Side-chain replacements in a minibinder against an MmcQ-like protein

The starting design is a 68-residue minibinder of two helices joined by a loop. It lays its second helix across the target, an MmcQ-like protein from unclassified Chloroflexota. All structures and effects on binding described here come from computational prediction, with no laboratory measurement behind them.

Target sequence: MEFDDLNSFLLEKPGSKLEQPFGSEVLVYKVLGKMYALVSWQAQPLLISLKCDPQQALELRKRCPSIKPGYHLNKMHWNTVTLDNSIPDNELIAMINESFRLVVASMPKRLVRTLAEIAGKEKTQKKEEAGKNGSQTNLS

Starting design: ESEREIILRRIMEFIRQVQRNFDQFEADFEEGEEGEEVNEEETEEWLEDFLDELLFWLNFFLDRLLEQ

The two are predicted to dock like this:
């Protein structure tokens, strides 16, 4: 998966916000202030760090040499994935979705409700923009 | 401005962000609804996420300083 596709997918997650703290080569994707993905965008191949269930993280590392303990992160809860095409895109997407889910599952209920409201507004905005762009109505 | 000075300025920004994150947690905690138990579980999970972010940036900056 190329960077542009990866970036687009990450930003489409509900409430996803991109930060580039300290002018660094690390892009941090957050949901309501909590990190769920970090991308070393200048790395070749790209590196992405994702939260993972500790048991699953160990299994993934055993199966896939491209998956290593989270770089600069808690090694129990984070994996760093080298995007060297050894991992199919659908599997990468599943890992991203799981990281997002784990971070959202850790949120206080009030923030989960806030996220649901944000997601609803994002869907409404996208629908209105698509209607504006794509259709001339025959209503006259 | 030297590379070391840039790194130190970024560390100061990081420290300010840490303070803002803590202030936000306290505000969320004090504004807590009639919901009970929210404090203990939320505190633990927030702390874990906070430590993940803190650890990442501390190691990031340490690597950069040692390269100087």
């Amino acid at each position: 998966m190329e960077f542009d596709d990866l970036n687009s997918f990450l930003l489409e997650k509900p409430g996803s916000k991109l930060e580039q703290p300290f002018g660094s080569e690390v892009l941090v994707y957050k949901v309501l202030g909590k990190m769920y993905a970090l991308v070393s965008w200048q790395a070749q191949p790209l590196l992405i760090s994702l939260k993972c269930d500790p048991q699953q993280a160990l299994e993934l590392r055993k199966r896939c040499p491209s998956i290593k303990p989270g770089y600069h992160l808690n090694k129990m809860h984070w994996n760093t994935v080298t995007l060297d095409n050894s991992i199919p895109d659908n599997e990468l997407i599943a890992m991203i979705n799981e990281s997002f889910r784990l971070v959202v599952a850790s949120m206080p209920k009030r923030l989960v409700r806030t996220l649901a409201e944000i997601a609803g507004k994002e869907k409404t905005q996208k629908k209105e923009e698509a209607g504006k762009n794509g259709s001339q109505t025959n209503l006259s | 401005e030297s590379e070391r000075e840039i790194i130190l300025r970024r560390i100061m920004e990081f420290i300010r962000q840490v303070q803002r994150n803590f202030d936000q947690f306290e505000a969320d905690f004090e504004e807590g609804e009639e919901g009970e138990e929210v404090n203990e579980e939320e505190t633990e999970e927030w702390l874990e996420d906070f430590l993940d972010e803190l650890l990442f940036w501390l190691n990031f900056f340490l690597d950069r300083l040692l390269e100087q």

At the centre of the interface, binder Phe56 rests among target Val26, Leu38, His72 and Leu73, while Trp57 and Phe60 cover the target loop around Phe22. The binder's first helix also reaches Phe22. Nearby, binder Asp49 and Glu53 form salt bridges with target Lys51 and Lys30, respectively. Each mutant is built on and compared with the reference, meaning the best design so far, which is initially the starting design.

Mutant 1. Glu42→Leu replaces a second-helix glutamate that lies against target Pro108. The replacement is predicted to be tolerated, with no gain, and the reference stays. The leucine only grazes target Ser106, Met107 and Pro108, while binder Trp46 settles against target Lys34. Position 42 may be too exposed to reward a hydrophobic side chain.

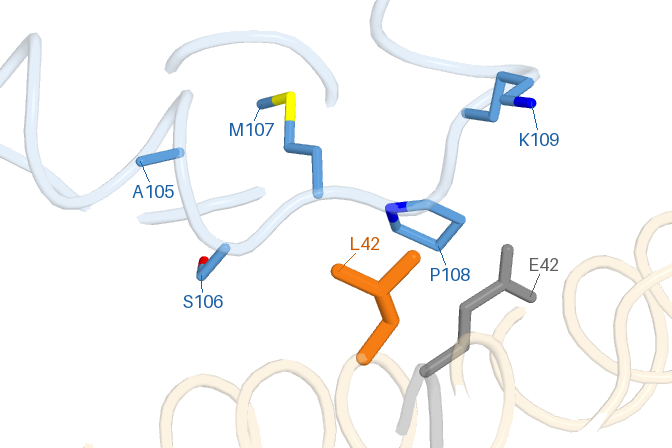
Glu42→Leu, with the old side chain in gray, the new one in orange and target residues including Ser106, Met107 and Pro108 in blue. Dashes in these pictures mark polar contacts in a single prediction; the text counts only contacts that most of the models share.

Mutant 2. Glu53→Tyr + Phe56→Tyr + Phe60→Gln alters the partner of target Lys30, the central ring, and the ring over target Ser24, Glu25 and Val26. The mutant ranks about level and is not kept. Tyr53 hydrogen-bonds to target Lys30 and the Gly33 backbone, Tyr56 retains the central contacts, and Gln60 bonds to the target's Phe22 backbone. Binder Arg10 and Phe14 lose hold of Phe22, so gains and losses may cancel.

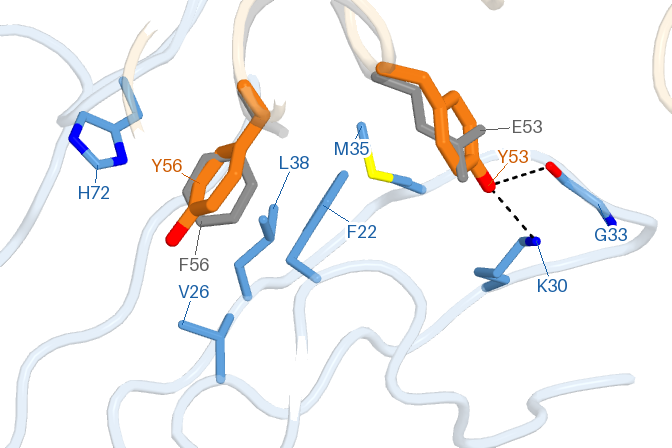
Phe56→Tyr and Glu53→Tyr with target Phe22, Val26, Lys30, Met35 and His72.

Mutant 3. Asp49→Asn removes the charge from a residue that touches target Lys34 and pairs with Lys51. Predicted binding is essentially unchanged, and Asp49 stays. The asparagine keeps the Lys34 contact without the salt bridge, which suggests that this ion pair contributes little.

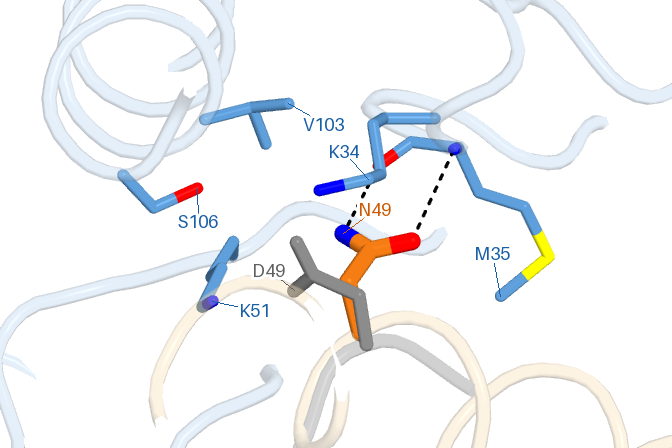
Asp49→Asn with target Lys34, Lys51 and Ser106.

Mutant 4. Phe14→Tyr + Asp49→Tyr + Glu53→Leu changes a ring on target Phe22 and the acids paired with target Lys51 and Lys30. It comes out behind in the prediction. The binder cannot be placed reliably, so its new contacts are unknown. Removing both acids beside the lysines is a plausible cause, though no replacement is isolated.

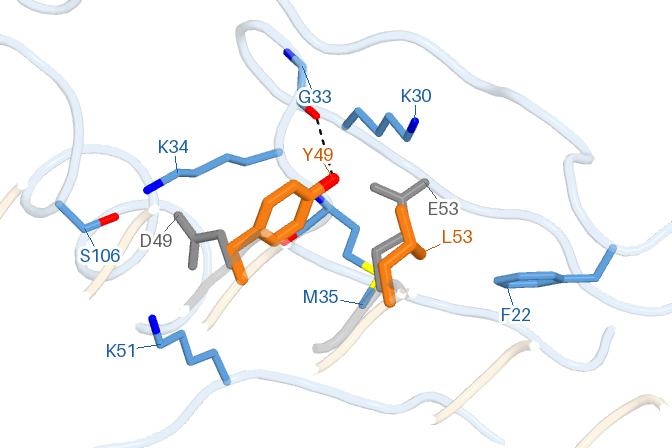
Asp49→Tyr and Glu53→Leu with target Lys30, Lys34, Met35 and Lys51.

Mutant 5. Trp46→Tyr + Glu53→Asp shrinks a ring that only brushes target Lys34 and shortens the acid on target Lys30 and Met35. The pair is predicted to improve binding and becomes the reference. Tyr46 lies against target Lys34, Met107, Pro108 and Leu111, and Asp53 keeps the glutamate's contacts. Binder Phe29 also reaches Pro108 as Glu42 leaves it. The smaller ring seems to fit this patch more closely, although the shorter acid may contribute.

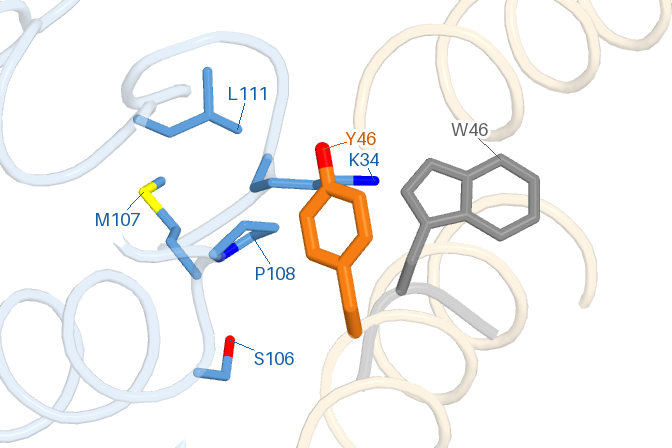
Trp46→Tyr with target Lys34, Met107, Pro108 and Leu111.

Mutant 6. Phe14→Tyr + Glu42→Gln + Asp52→Phe involves a ring on target Phe22, an acid skimming target Ser106 and Lys109, and an acid hydrogen-bonded to target Trp78. The mutant ranks far worse, and no dependable binding mode emerges. Phenylalanine at 52 cannot make the hydrogen bond and may crowd a polar site, but the other replacements could share the blame.

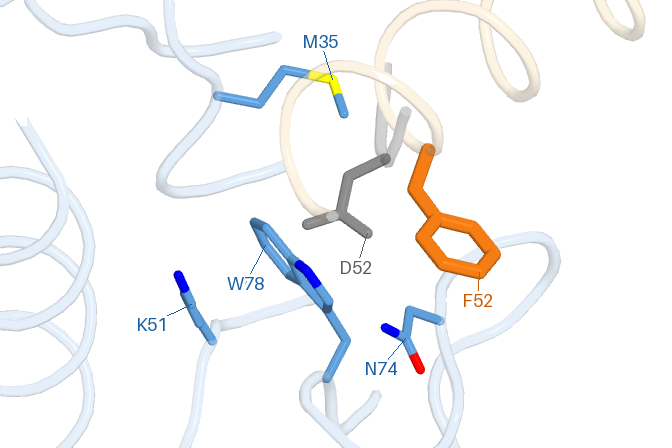
Asp52→Phe with target Met35, Lys51, Asn74 and Trp78.

Mutant 7. Tyr46→Trp + Asp53→Met restores the original ring beside target Lys34 and Pro108 and replaces the acid paired with target Lys30. This is expected to reduce affinity sharply, and the binder's position becomes uncertain. The sequence differs from the starting design only at 53, which points to methionine as the problem, probably because it offers Lys30 no good polar partner.

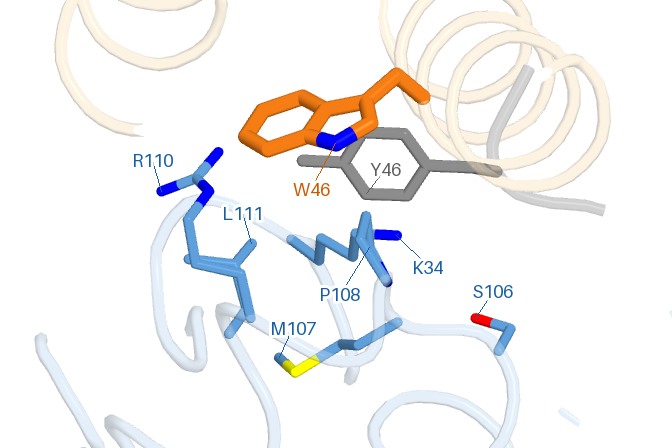
Tyr46→Trp with target Lys34, Met107, Pro108 and Leu111.

Mutant 8. Arg10→Phe + Phe50→Asp + Phe60→Met changes residues that touch target Phe22, Lys34 (faintly) and Ser24, respectively. The combination is predicted to be damaging. There is no trustworthy complex to explain why, though a charge in place of Phe50 might disturb the binder's own packing.

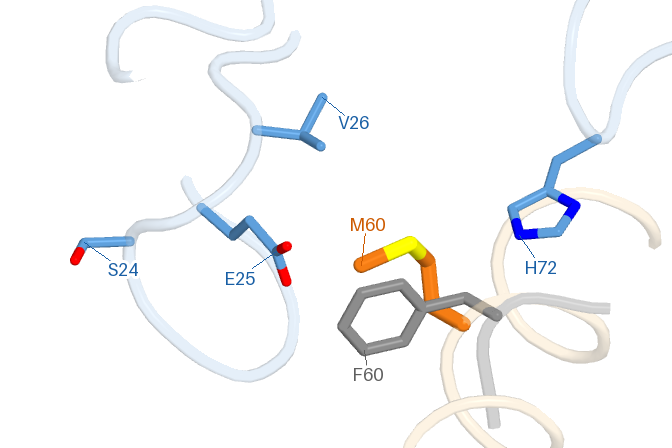
Phe60→Met with target Ser24, Glu25, Val26 and His72.

Mutant 9. Phe56→Lys + Phe61→His replaces the ring among target Val26, Leu38, His72 and Leu73, and another on target Phe22. The mutant comes out far behind in the prediction, without a settled placement. Burying a lysine among nonpolar side chains is likely to be costly, though its effect cannot be separated from that of His61.

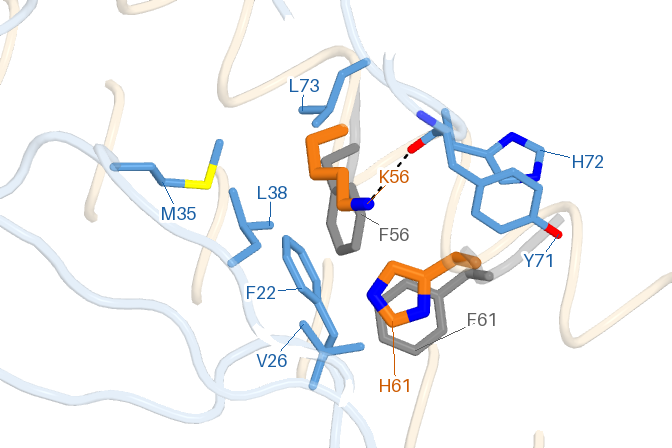
Phe56→Lys and Phe61→His with target Phe22, Val26, Leu38 and Leu73.

Mutant 10. Arg10→Lys + Asp28→Leu + Phe61→Val alters two neighbours of target Phe22 and a first-helix acid that pairs with target Arg110 and touches Leu111. It is predicted to impair binding severely. The modelled arrangement is unreliable, so loss of the salt bridge and thinner cover over Phe22 are only possible explanations.

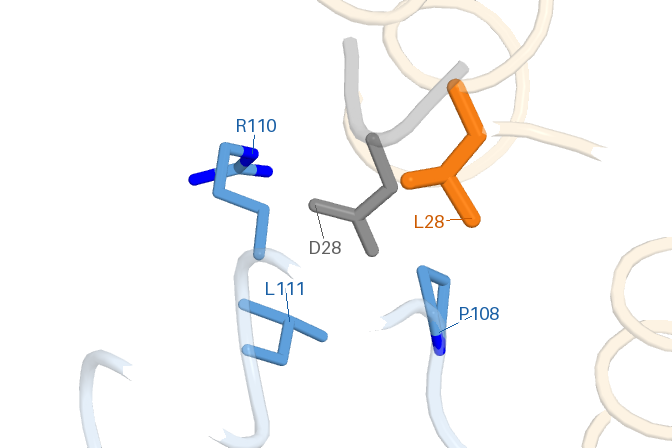
Asp28→Leu, laid onto the earlier design's pose, with target Pro108, Arg110 and Leu111.

Mutant 11. Leu55→Glu puts an acid where a leucine leans on target Leu73. It ranks better and is carried forward. Glu55 still touches Leu73, and binder Asp52 gains a hydrogen bond to target His77. This may be a rim position, where glutamate's carbon chain supplies the contact while its charge stays in water.

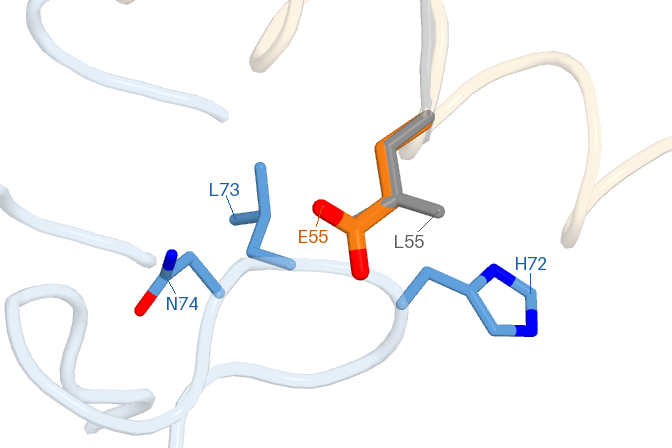
Leu55→Glu with target His72, Leu73 and Asn74.

Mutant 12. Phe60→Leu exchanges the ring on target Ser24 and Val26 for a smaller, branched side chain. The replacement is expected to reduce affinity. Leu60 meets target Pro21 and Phe22 instead, while binder Asp53 loses its salt bridge to target Lys30 and Asp52 no longer rests on target Trp78. The interface seems to shift, with new first-helix contacts failing to repay the losses.

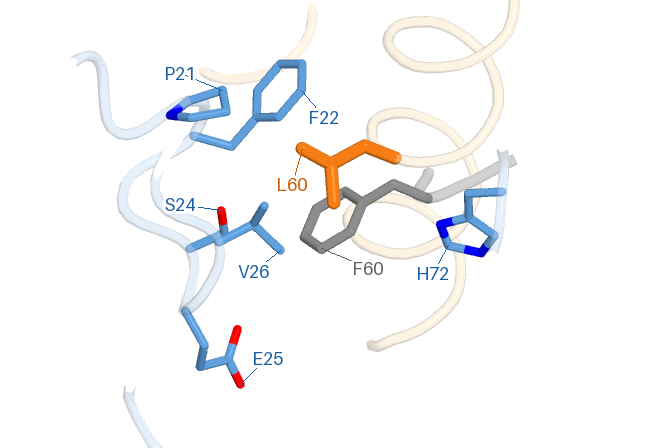
Phe60→Leu with target Pro21, Phe22, Ser24 and Val26.

Mutant 13. Glu34→Lys + Glu42→Gln + Phe60→Leu changes a binder loop residue with no lasting target contact, an acid now back against target Pro108, and the ring on target Ser24 and Val26. The mutant ranks worse. Gln42 hydrogen-bonds to the target backbone from Ala105 to Met107, but Leu60 again moves to Pro21 and Phe22, and the salt bridge to target Lys30 again disappears. The added replacements apparently do not offset the leucine.

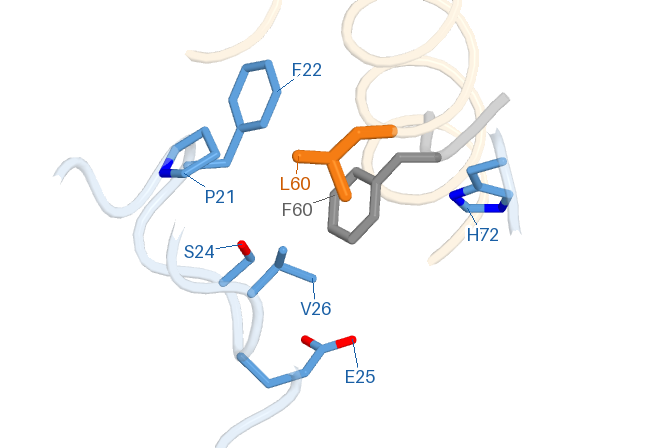
Phe60→Leu with target Pro21, Phe22, Ser24, Val26 and His72.

Mutant 14. Trp57→Tyr replaces the large ring spanning target Pro21, Phe22, Ser24 and Val26. In the prediction it falls behind the reference. Tyr57 hydrogen-bonds to target Lys30 and reaches Met35 but leaves Ser24 and Val26, and binder Asp52 switches from target Trp78 to Asn74. The new bonds probably do not make up for the lost contacts in this setting.

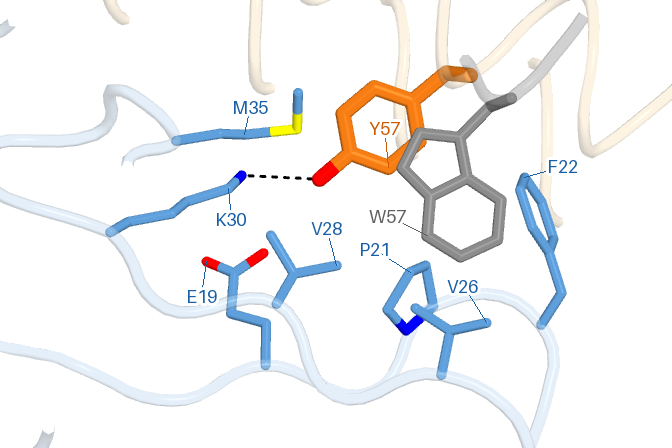
Trp57→Tyr with target Pro21, Phe22, Val26, Lys30 and Met35.

Mutant 15. Val38→Phe + Trp57→Tyr + Phe60→Leu enlarges a binder loop residue with no regular target partner and shrinks both rings over target Ser24 and Val26. The set is predicted to be advantageous and becomes the reference. Phe38 lies on target Pro108, Arg110 and Leu111, Tyr57 hydrogen-bonds to target Glu19 and Lys30, and Leu60 covers target Pro21, Phe22 and Ser24. Two of these replacements rank worse singly, so either the new loop contact outweighs their cost or they fit better together than apart.

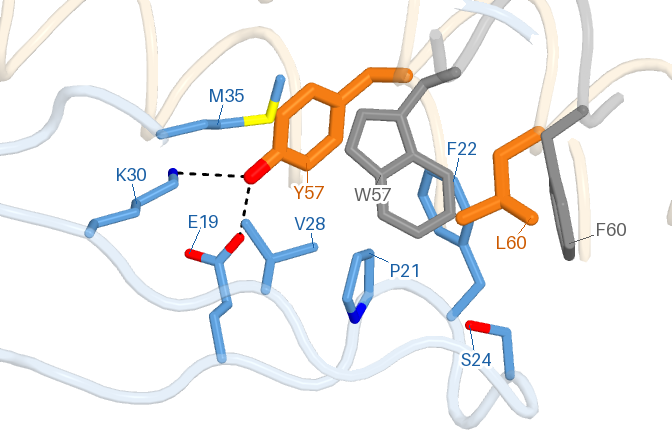
Trp57→Tyr and Phe60→Leu with target Glu19, Pro21, Phe22, Ser24 and Lys30.

Mutant 16. Phe50→Tyr + Phe56→Met changes a ring at the fringe of target Lys34 and the central ring, now surrounded by target Val26, Val28, Met35, Leu38, His72 and Leu73. The mutant ranks far worse. Tyr50 remains marginal, whereas Met56 loses Val26, Val28 and His72, and binder Glu36 lets go of target Arg110. An underfilled pocket is the likeliest reason, although an effect of Tyr50 is not excluded.

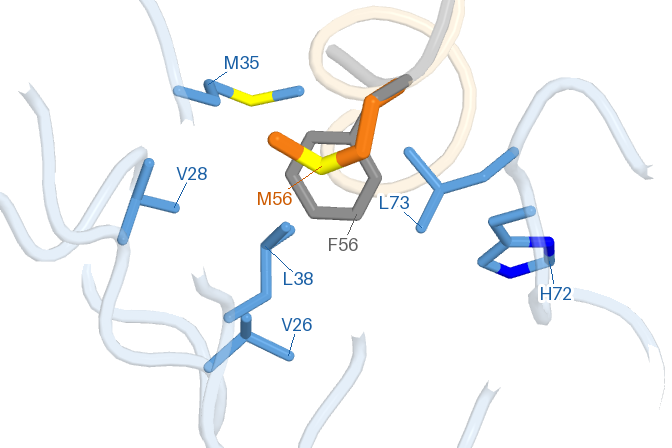
Phe56→Met with target Val26, Val28, Met35, Leu38, His72 and Leu73.

Mutant 17. Arg10→Leu + Glu48→Gln + Asp63→Glu replaces two residues currently without stable target contacts and lengthens the acid hydrogen-bonded to target Tyr71 and His72. It is expected to enhance affinity, and all three replacements are kept. Leu10 and binder Glu13 come against target Phe22, Gln48 brushes target Asn74 and His77, and Glu63 preserves the aspartate's bonds. Better enclosure of Phe22 may explain the gain, but the credit belongs to the set.

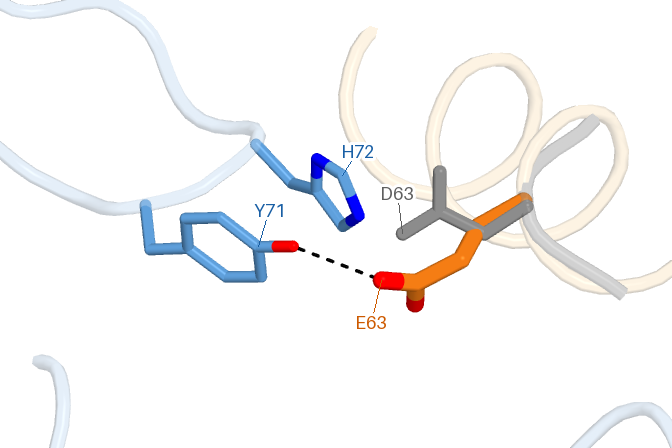
Asp63→Glu with target Tyr71 and His72.

Mutant 18. Ile11→Thr + Glu42→Gln + Glu45→Asp alters two residues with no persistent target contact and, at 45, an acid just reaching target Ser106. The set is predicted to be tolerated, and the reference is unchanged. Asp45 sits more fully against Ser106 and Gln42 grazes it, so small adjustments at this edge seem to matter little.

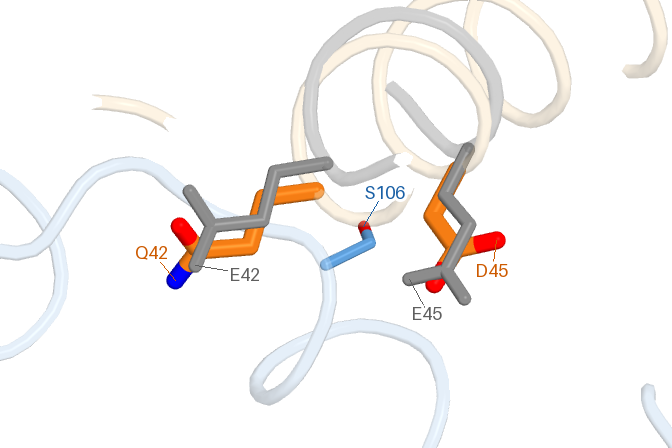
Glu42→Gln and Glu45→Asp with target Ser106.

Mutant 19. Leu51→Ile + Arg64→Met changes a residue off the interface and an arginine that bonds to the target's Phe22 backbone and touches Ser24. The mutant ranks about the same and is not adopted. Met64 lies against Phe22 and Ser24, while binder Leu10 loses Phe22, apparently an even trade.

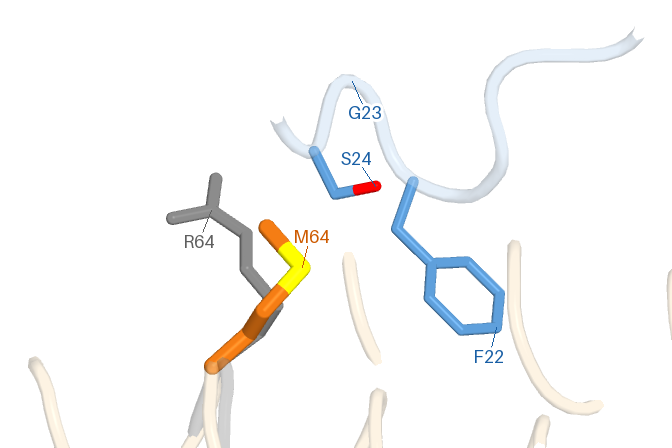
Arg64→Met with target Phe22, Gly23 and Ser24.

The best design overall is mutant 17, which ranks far better than the start and has a confidently predicted interface. It carries Arg10→Leu + Val38→Phe + Trp46→Tyr + Glu48→Gln + Glu53→Asp + Leu55→Glu + Trp57→Tyr + Phe60→Leu + Asp63→Glu.

Final design: ESEREIILRLIMEFIRQVQRNFDQFEADFEEGEEGEEFNEEETEEYLQDFLDDLEFYLNLFLERLLEQ

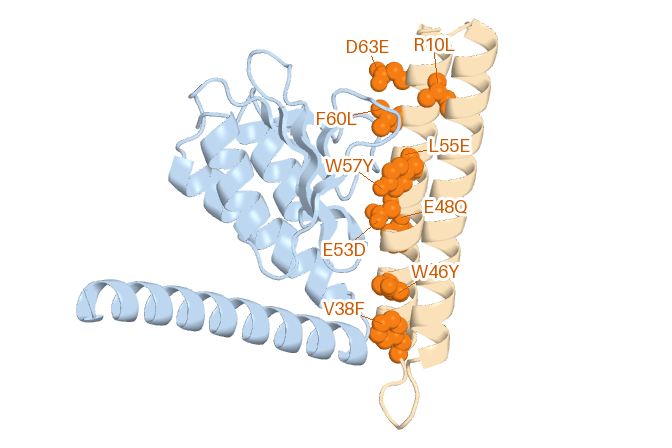
The final complex, with the target in pale blue, the binder in pale orange and side chains that differ from the start as orange spheres.

Against this target, the predictions favor an aromatic ring at binder position 56, filling the pocket of target Val26, Val28, Met35, Leu38 and Leu73. They also favor a largely nonpolar collar around target Phe22, supplied by binder Leu10, Phe14, Tyr57, Leu60 and Phe61. Tyr57 and Leu60 come out ahead only when introduced together with Phe38. That residue and Tyr46 provide aromatic cover for a further patch at target Met107 and Pro108.

Around these patches, the predictions favor polar side chains. Position 53 suits an acid or another hydrogen-bonding group, and in the final model Asp53 bonds to the target's Met35 backbone while Tyr57 serves target Lys30. Binder Asp28 pairs with target Arg110, Asp52 bonds to target Asn74, and Glu63 bonds to target Tyr71 and His72. Glutamate is preferred to leucine at 55, while positions 42, 45, 49 and 64 accept some variation.

The clearest things to avoid are a nonpolar side chain at 53 and shrinking 57 or 60 alone. On the weaker evidence of combined replacements, the predictions also disfavor a charged or flexible side chain at 56, giving up Phe61, and hydrophobic replacements for the acids at 28 and 52.